Scientist: This site on a phage tail assembly protein from Pseudomonadota mixes greasy helical surface with lysines, arginines and glutamates. How can a nanobody cover the first while accommodating the charges?

The target sequence is: MTTTTATAKKTLPAWLILSDSSATILLAKPAEFNGVKVDRVTLREPTIRDLRTAEKVHPNDKEAQEFHLFASLAECSPDDFEGLTLRNYNRIQGGYFRLVREDEDAA

The starting nanobody, numbered sequentially along its chain, is: QVQLAETGGGLVQPGGARTLSCAASESILRIMEIGWYRQAPGKPRELVAEIDNDGYLTYGDSLKGRFTISRDNAANTVNLQMNNLAPEDTALYYCNAGVLISHIAYDYWGQGTQVTVSS

Co-folded model of the target and the binder:
Amino acid sequence: MTTTTATAKKTLPAWLILSDSSATILLAKPAEFNGVKVDRVTLREPTIRDLRTAEKVHPNDKEAQEFHLFASLAECSPDDFEGLTLRNYNRIQGGYFRLVREDEDAA
Amino acid sequence: QVQLAETGGGLVQPGGARTLSCAASESILRIMEIGWYRQAPGKPRELVAEIDNDGYLTYGDSLKGRFTISRDNAANTVNLQMNNLAPEDTALYYCNAGVLISHIAYDYWGQGTQVTVSS
Repeated sequence: MTTTTATAKKTLPAWLILSDSSATILLAKPAEFNGVKVDRVTLREPTIRDLRTAEKVHPNDKEAQEFHLFASLAECSPDDFEGLTLRNYNRIQGGYFRLVREDEDAA
Repeated sequence: QVQLAETGGGLVQPGGARTLSCAASESILRIMEIGWYRQAPGKPRELVAEIDNDGYLTYGDSLKGRFTISRDNAANTVNLQMNNLAPEDTALYYCNAGVLISHIAYDYWGQGTQVTVSS
């Protein structure tokens, strides 16, 4: 990535609340997490250990790795993610993406 | 790796219209966000429009109403329709895509296509 001196503010989707250390995803439809109906999910910032643990548990299944990882970040079970609608899951992926990408264009 | 190829640039008269197209080497439905930025000489790069994997559209502040972004899933392209073009729209227009690969975020840029609005 080539370094630039100028930074443009990025607008976040209305369904995403992002901080330095977490992403809160407003779900398109309520979903059940830990036996509770919720309208949003919060992912904490992942560590290298989080990534390695998911890889160790599911070494040849990248989809299962992602479920494990996201469940760890949201403090729930991977089974909770299997119950999501595709749109809800896509939003959670989008929140994770924005949480972990480097803001090389930001000052 | 995602490769992005822009087409549609060129010279246009004030008040004219133009469509830019960005072809992606990966399915645009699996890309976390894809869209257009532009950079005029002496100015910082700015967001023109983007669409995310939920279908959420974001437009640059000064561009609403004249520019429309859309996906063409059959062609695997993201198109920017630009209407009522003015000299201040003269810029190098870049396609940009954000993707997740093995849980790591990556950012890819096209080479850019020049749009020049003559006075």

Colleague: Every structure and binding effect here is computed by a prediction model, not measured.

Scientist: The first mutant combines E33S, D52Y and G98K. Binder Glu33 forms salt bridges with target Lys10, Arg98 and Arg101, and Asp52 with Arg98. Binder Gly98 grazes target Phe97. Is this affinity-enhancing, reducing or neutral?

Colleague: Strongly affinity-reducing, by prediction, with no reliable pose. Removing two acids and adding a lysine probably clashes with this basic patch, though the mutations can't be separated.

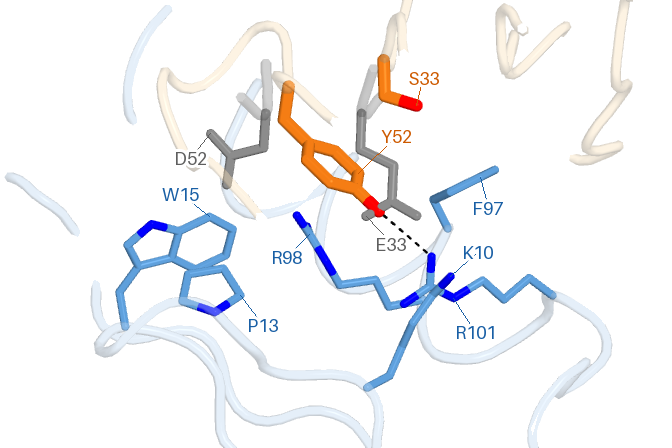
D52Y and E33S near target Lys10, Arg98 and Arg101, with old side chains gray, new ones orange and target residues blue. Throughout, dashed lines are the polar contacts of just the one model drawn; the discussion ignores those that don't recur across predictions.

Scientist: Take A105Y in CDR3, where alanine rests against target Phe97, Val100 and Arg101. Which way does binding move?

Colleague: Sharply downward in the prediction, and the model cannot place the binder confidently. The ring probably lacks room.

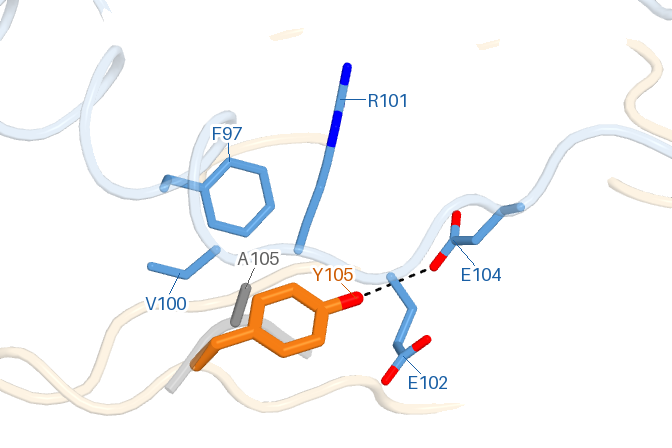
A105Y with target Phe97, Val100 and Arg101.

Scientist: H103L changes a CDR3 histidine that touches target Gln65, Glu66, Leu69 and Tyr96 and hydrogen-bonds to Glu66. True or false: it favors binding?

Colleague: True, as predicted, making it the best design so far. Leucine gives up the Glu66 hydrogen bond but reaches target Leu51 and keeps a backbone bond to Tyr96. This largely greasy pocket seems to prefer a nonpolar occupant.

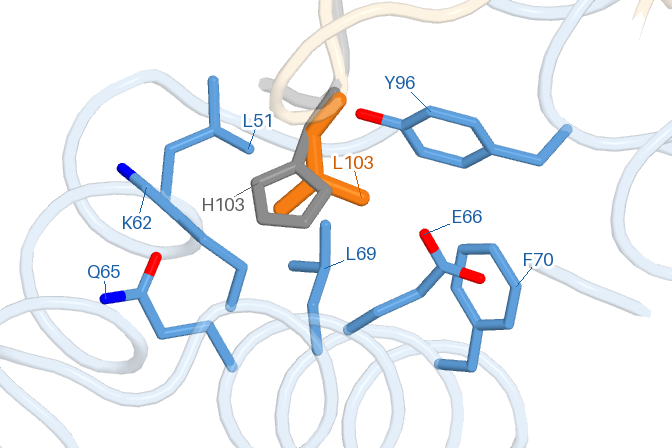
H103L with target Leu51, Glu66, Leu69 and Tyr96.

Scientist: On that background, how would you classify Y56F? This CDR2 tyrosine lies against target Pro13 and Ala14.

Colleague: Predicted affinity-neutral, so it isn't kept. Phenylalanine makes the same contacts, suggesting the hydroxyl adds little.

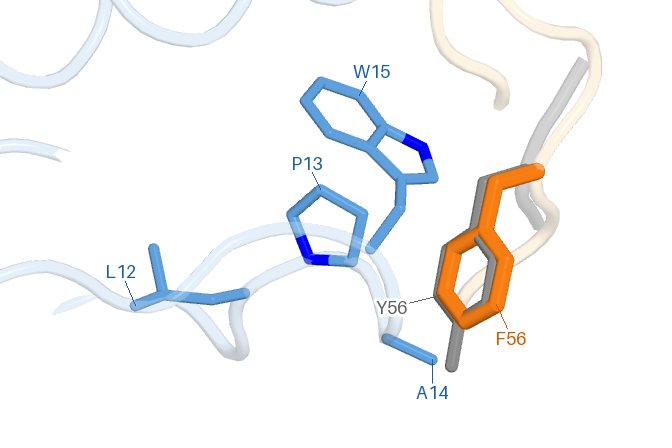
Y56F with target Pro13 and Ala14.

Scientist: Next come M32I, D54N and Y106K. Binder Met32 touches target Gln93 and Phe97, Asp54 bonds to target Trp15, Arg87 and Arg91, and Tyr106 brushes Phe97. Up or down?

Colleague: Modelled binding goes down. Isoleucine and lysine keep the old contacts, while Asn54 hydrogen-bonds to target Arg87 and Asn90. Its salt bridges vanish, as does binder Asp52's. That may be the cost, but no single mutation can be blamed.

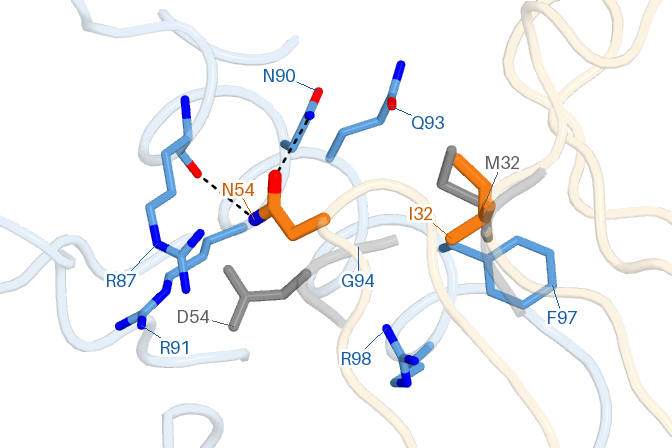
D54N and M32I with target Arg87, Asn90, Gln93 and Phe97.

Scientist: Would A105W favor binding? The alanine now touches target Phe97 and Arg101.

Colleague: No, it is predicted to disfavor it heavily, leaving no dependable pose. As with tyrosine, bulk is the likely problem.

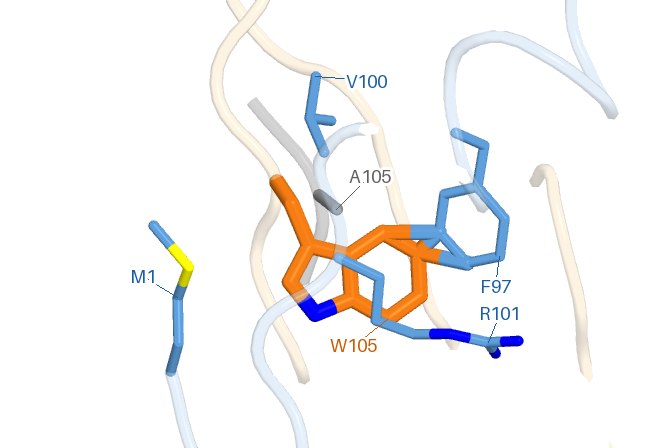
A105W with target Phe97, Val100 and Arg101.

Scientist: What category fits S102T, where the CDR3 serine hardly reaches target Lys62?

Colleague: Affinity-reducing, the model says. Threonine packs against Lys62, so the contacts don't explain the decline.

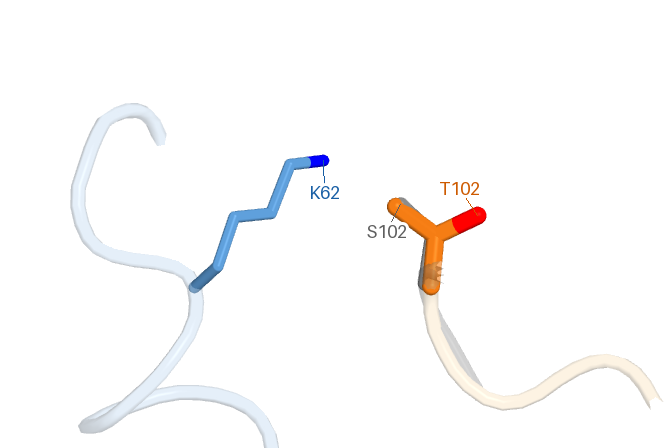
S102T with target Lys62.

Scientist: Consider G98L, L100V and Y106F in CDR3. Leu100 sits on target Tyr96 and Phe97, and the other two skim Phe97. Which direction?

Colleague: Predicted binding falls steeply, and no convincing complex emerges. Crowding at 98 or a shorter reach at 100 could each contribute.

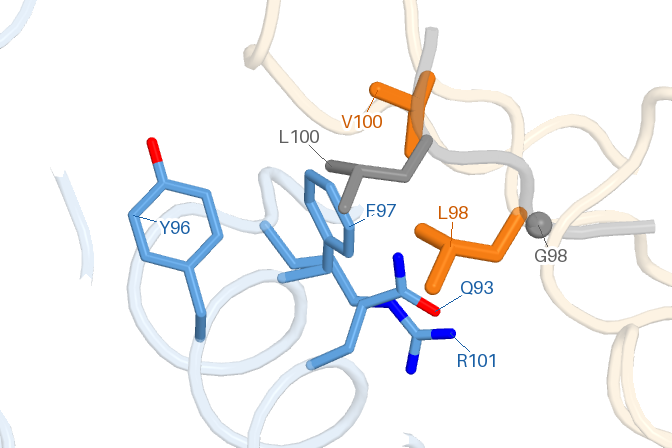
L100V and G98L with target Tyr96 and Phe97.

Scientist: Now combine D54N, Y56F and S102N. The aspartate engages target Trp15, Arg87 and Arg91, the tyrosine Pro13 and Ala14, and the serine just reaches Lys62. True or false: binding benefits?

Colleague: True in the model, and this becomes the best design so far. Binder Asn54 hydrogen-bonds to the backbone of target Asn90 and Arg91, Phe56 covers target Thr11, Leu12 and Pro13, and Asn102 hydrogen-bonds to Lys62. Binder Tyr37 also gains a bond to target Glu104. The new hydrogen bonds may outweigh the lost salt bridges, but credit belongs to the combination.

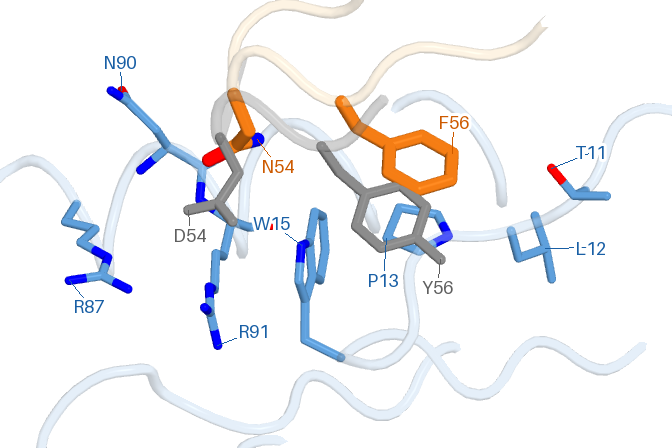
D54N and Y56F with target Thr11, Leu12, Pro13, Asn90 and Arg91.

Scientist: From there, classify G98A. The glycine only grazes target Phe97.

Colleague: Strongly affinity-reducing, by computation. Alanine presses on Phe97, and binder Tyr37 loses target Glu104. Perhaps even a methyl crowds this spot, or the loop needs glycine's backbone freedom.

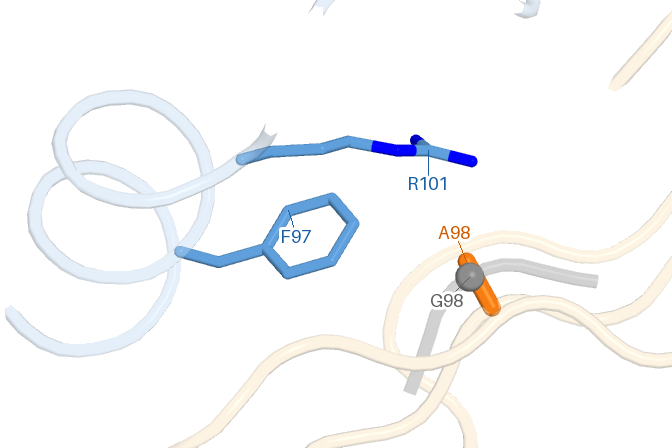
G98A with target Phe97 and Arg101.

Scientist: Where does L100P send binding, given that leucine's contacts with target Tyr96 and Phe97?

Colleague: Far downward, we would expect, and the pose becomes uncertain. Proline probably covers those rings poorly and constrains the loop.

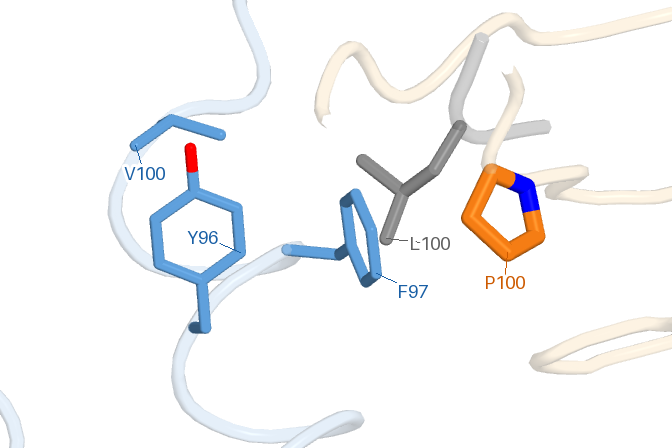
L100P with target Tyr96, Phe97 and Val100.

Scientist: True or false: I31M helps? This CDR1 isoleucine has no lasting target contact.

Colleague: False; predicted binding is essentially unaffected, so isoleucine stays. Methionine finds no steady partner either.

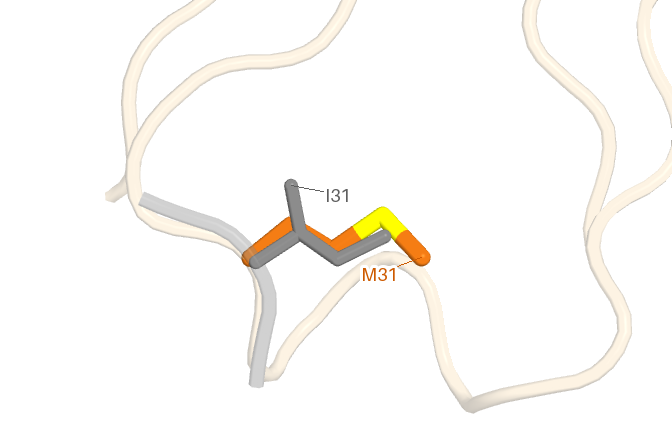
I31M, with no target residue close enough to draw.

Scientist: How do D52L, N53Q and N102Y rate together? The old residues bond, respectively, to target Arg98, the Asn90 backbone and Lys62.

Colleague: As severely affinity-reducing in the prediction. The pose shifts. Glutamine keeps its bond, but leucine merely touches target Pro13, tyrosine only leans on Lys62, and binder Asn54 loses Asn90. Losing several polar anchors at once is the likely cause.

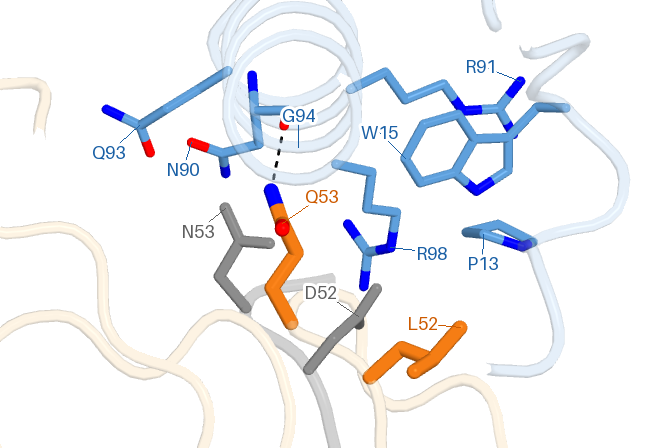
N53Q and D52L with target Pro13, Asn90 and Arg98.

Scientist: Try N54T, F56P and G98K. The asparagine holds target Trp15, Asn90 and Arg91, the phenylalanine covers Thr11 through Pro13, and the glycine skims Phe97. Which way?

Colleague: Steeply down, as computed. Threonine retains only Trp15, proline makes no steady contact, and lysine meets Phe97 while bringing its charge near target Lys10. Any of these could hurt.

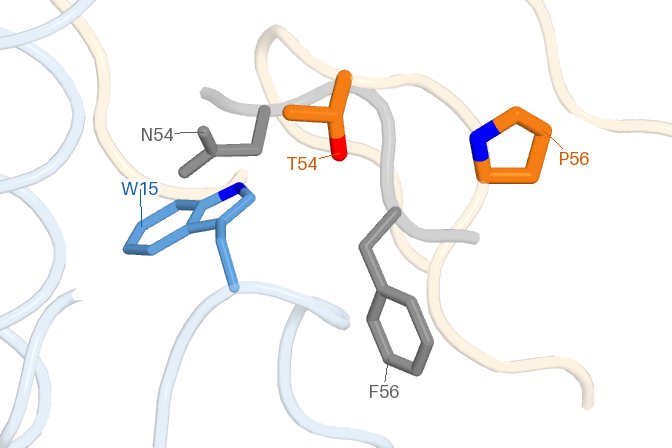
N54T and F56P with target Trp15, the old binder laid onto the new pose.

Scientist: Is it true that R30S favors binding? That CDR1 arginine has no regular partner on the target.

Colleague: No, modelled binding is about the same, and arginine stays. Serine also makes no steady contact. Binder Tyr37 loses its bond to target Glu104, which suggests that bond matters little.

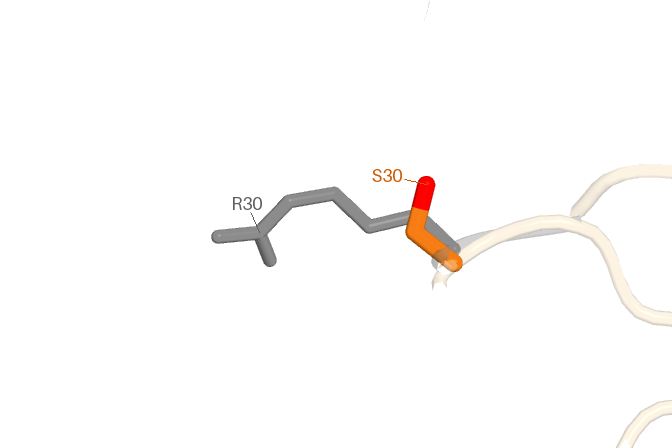
R30S, with no target residue near enough to show.

Scientist: Categorise V99F, at a CDR3 valine that scarcely meets target Phe97.

Colleague: Predicted affinity-reducing. The new ring scarcely meets it either, so the contacts offer no explanation.

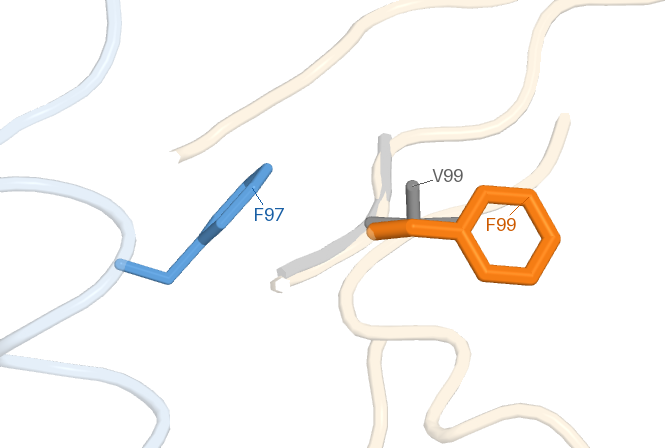
V99F with target Phe97.

Scientist: What direction for N102L, replacing the asparagine that hydrogen-bonds to target Lys62?

Colleague: A large predicted drop. Leucine touches the lysine but cannot accept its hydrogen bond, and the link from binder Tyr37 to target Glu104 goes too. Threonine and tyrosine also only packed here, so asparagine's bond probably matters.

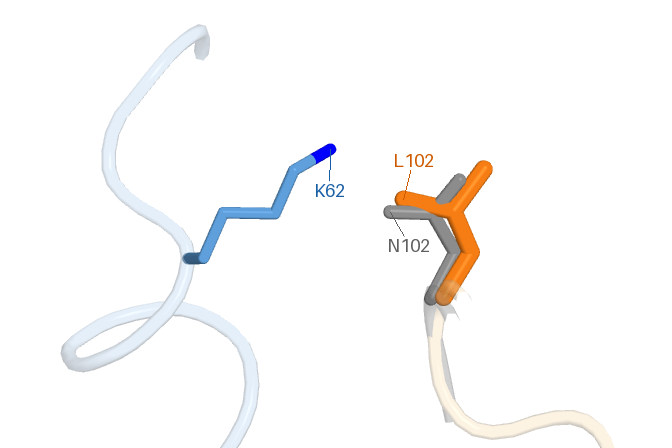
N102L with target Lys62.

Scientist: True or false: F56I favors binding? The ring lies across target Thr11, Leu12 and Pro13.

Colleague: False; it is predicted to weaken it. Isoleucine makes no stable contact, and binder Tyr37 and Glu50 lose their bonds to target Lys10. Since tyrosine and phenylalanine performed alike, this loop seems to want a flat ring.

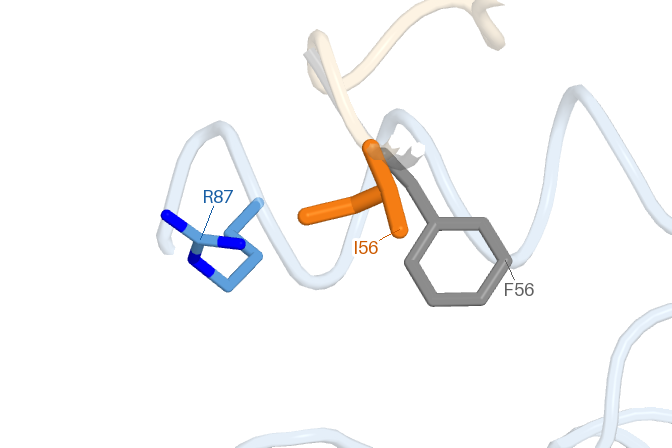
F56I with target Arg87, the old binder laid onto the new pose.

Scientist: Which design comes out best overall?

Colleague: The one carrying H103L, D54N, Y56F and S102N. Its modelled interface is confident, and it is predicted to bind far better than the start.

Its sequence is: QVQLAETGGGLVQPGGARTLSCAASESILRIMEIGWYRQAPGKPRELVAEIDNNGFLTYGDSLKGRFTISRDNAANTVNLQMNNLAPEDTALYYCNAGVLINLIAYDYWGQGTQVTVSS

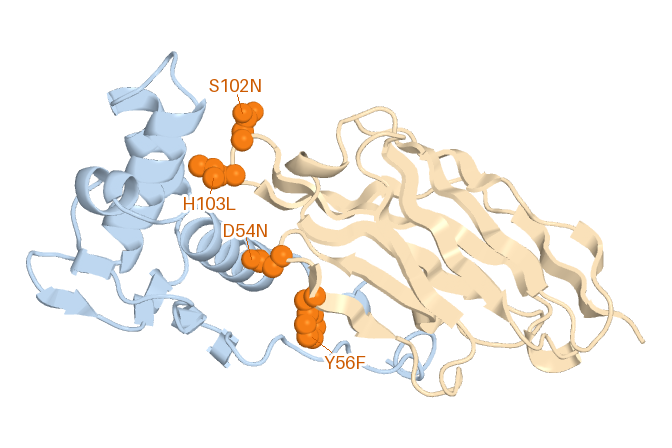
The final complex, target pale blue and binder pale orange, with side chains that differ from the start as orange spheres.

Scientist: So what does this target want from a binder?

Colleague: The predictions favor nonpolar side chains that fit closely: leucine at binder 103 in the pocket of target Leu51, Leu69 and Tyr96, leucine at 100 against Tyr96 and Phe97, and an aromatic ring at 56 on the loop around Pro13.

Around these, the best model places binder acids Glu33, Glu50 and Asp52 against the target's Lys10, Arg98 and Arg101, although none was tested alone. Asparagines at binder 53 and 54 bond to target backbone, and one at 102 bonds to Lys62.

They favor keeping binder Gly98 and Ala105 small beside target Phe97, while positions 30 and 31 seem tolerant. They argue against large rings at 99 or 105, proline at 100, a greasy residue at 102, and added positive charge facing the basic patch.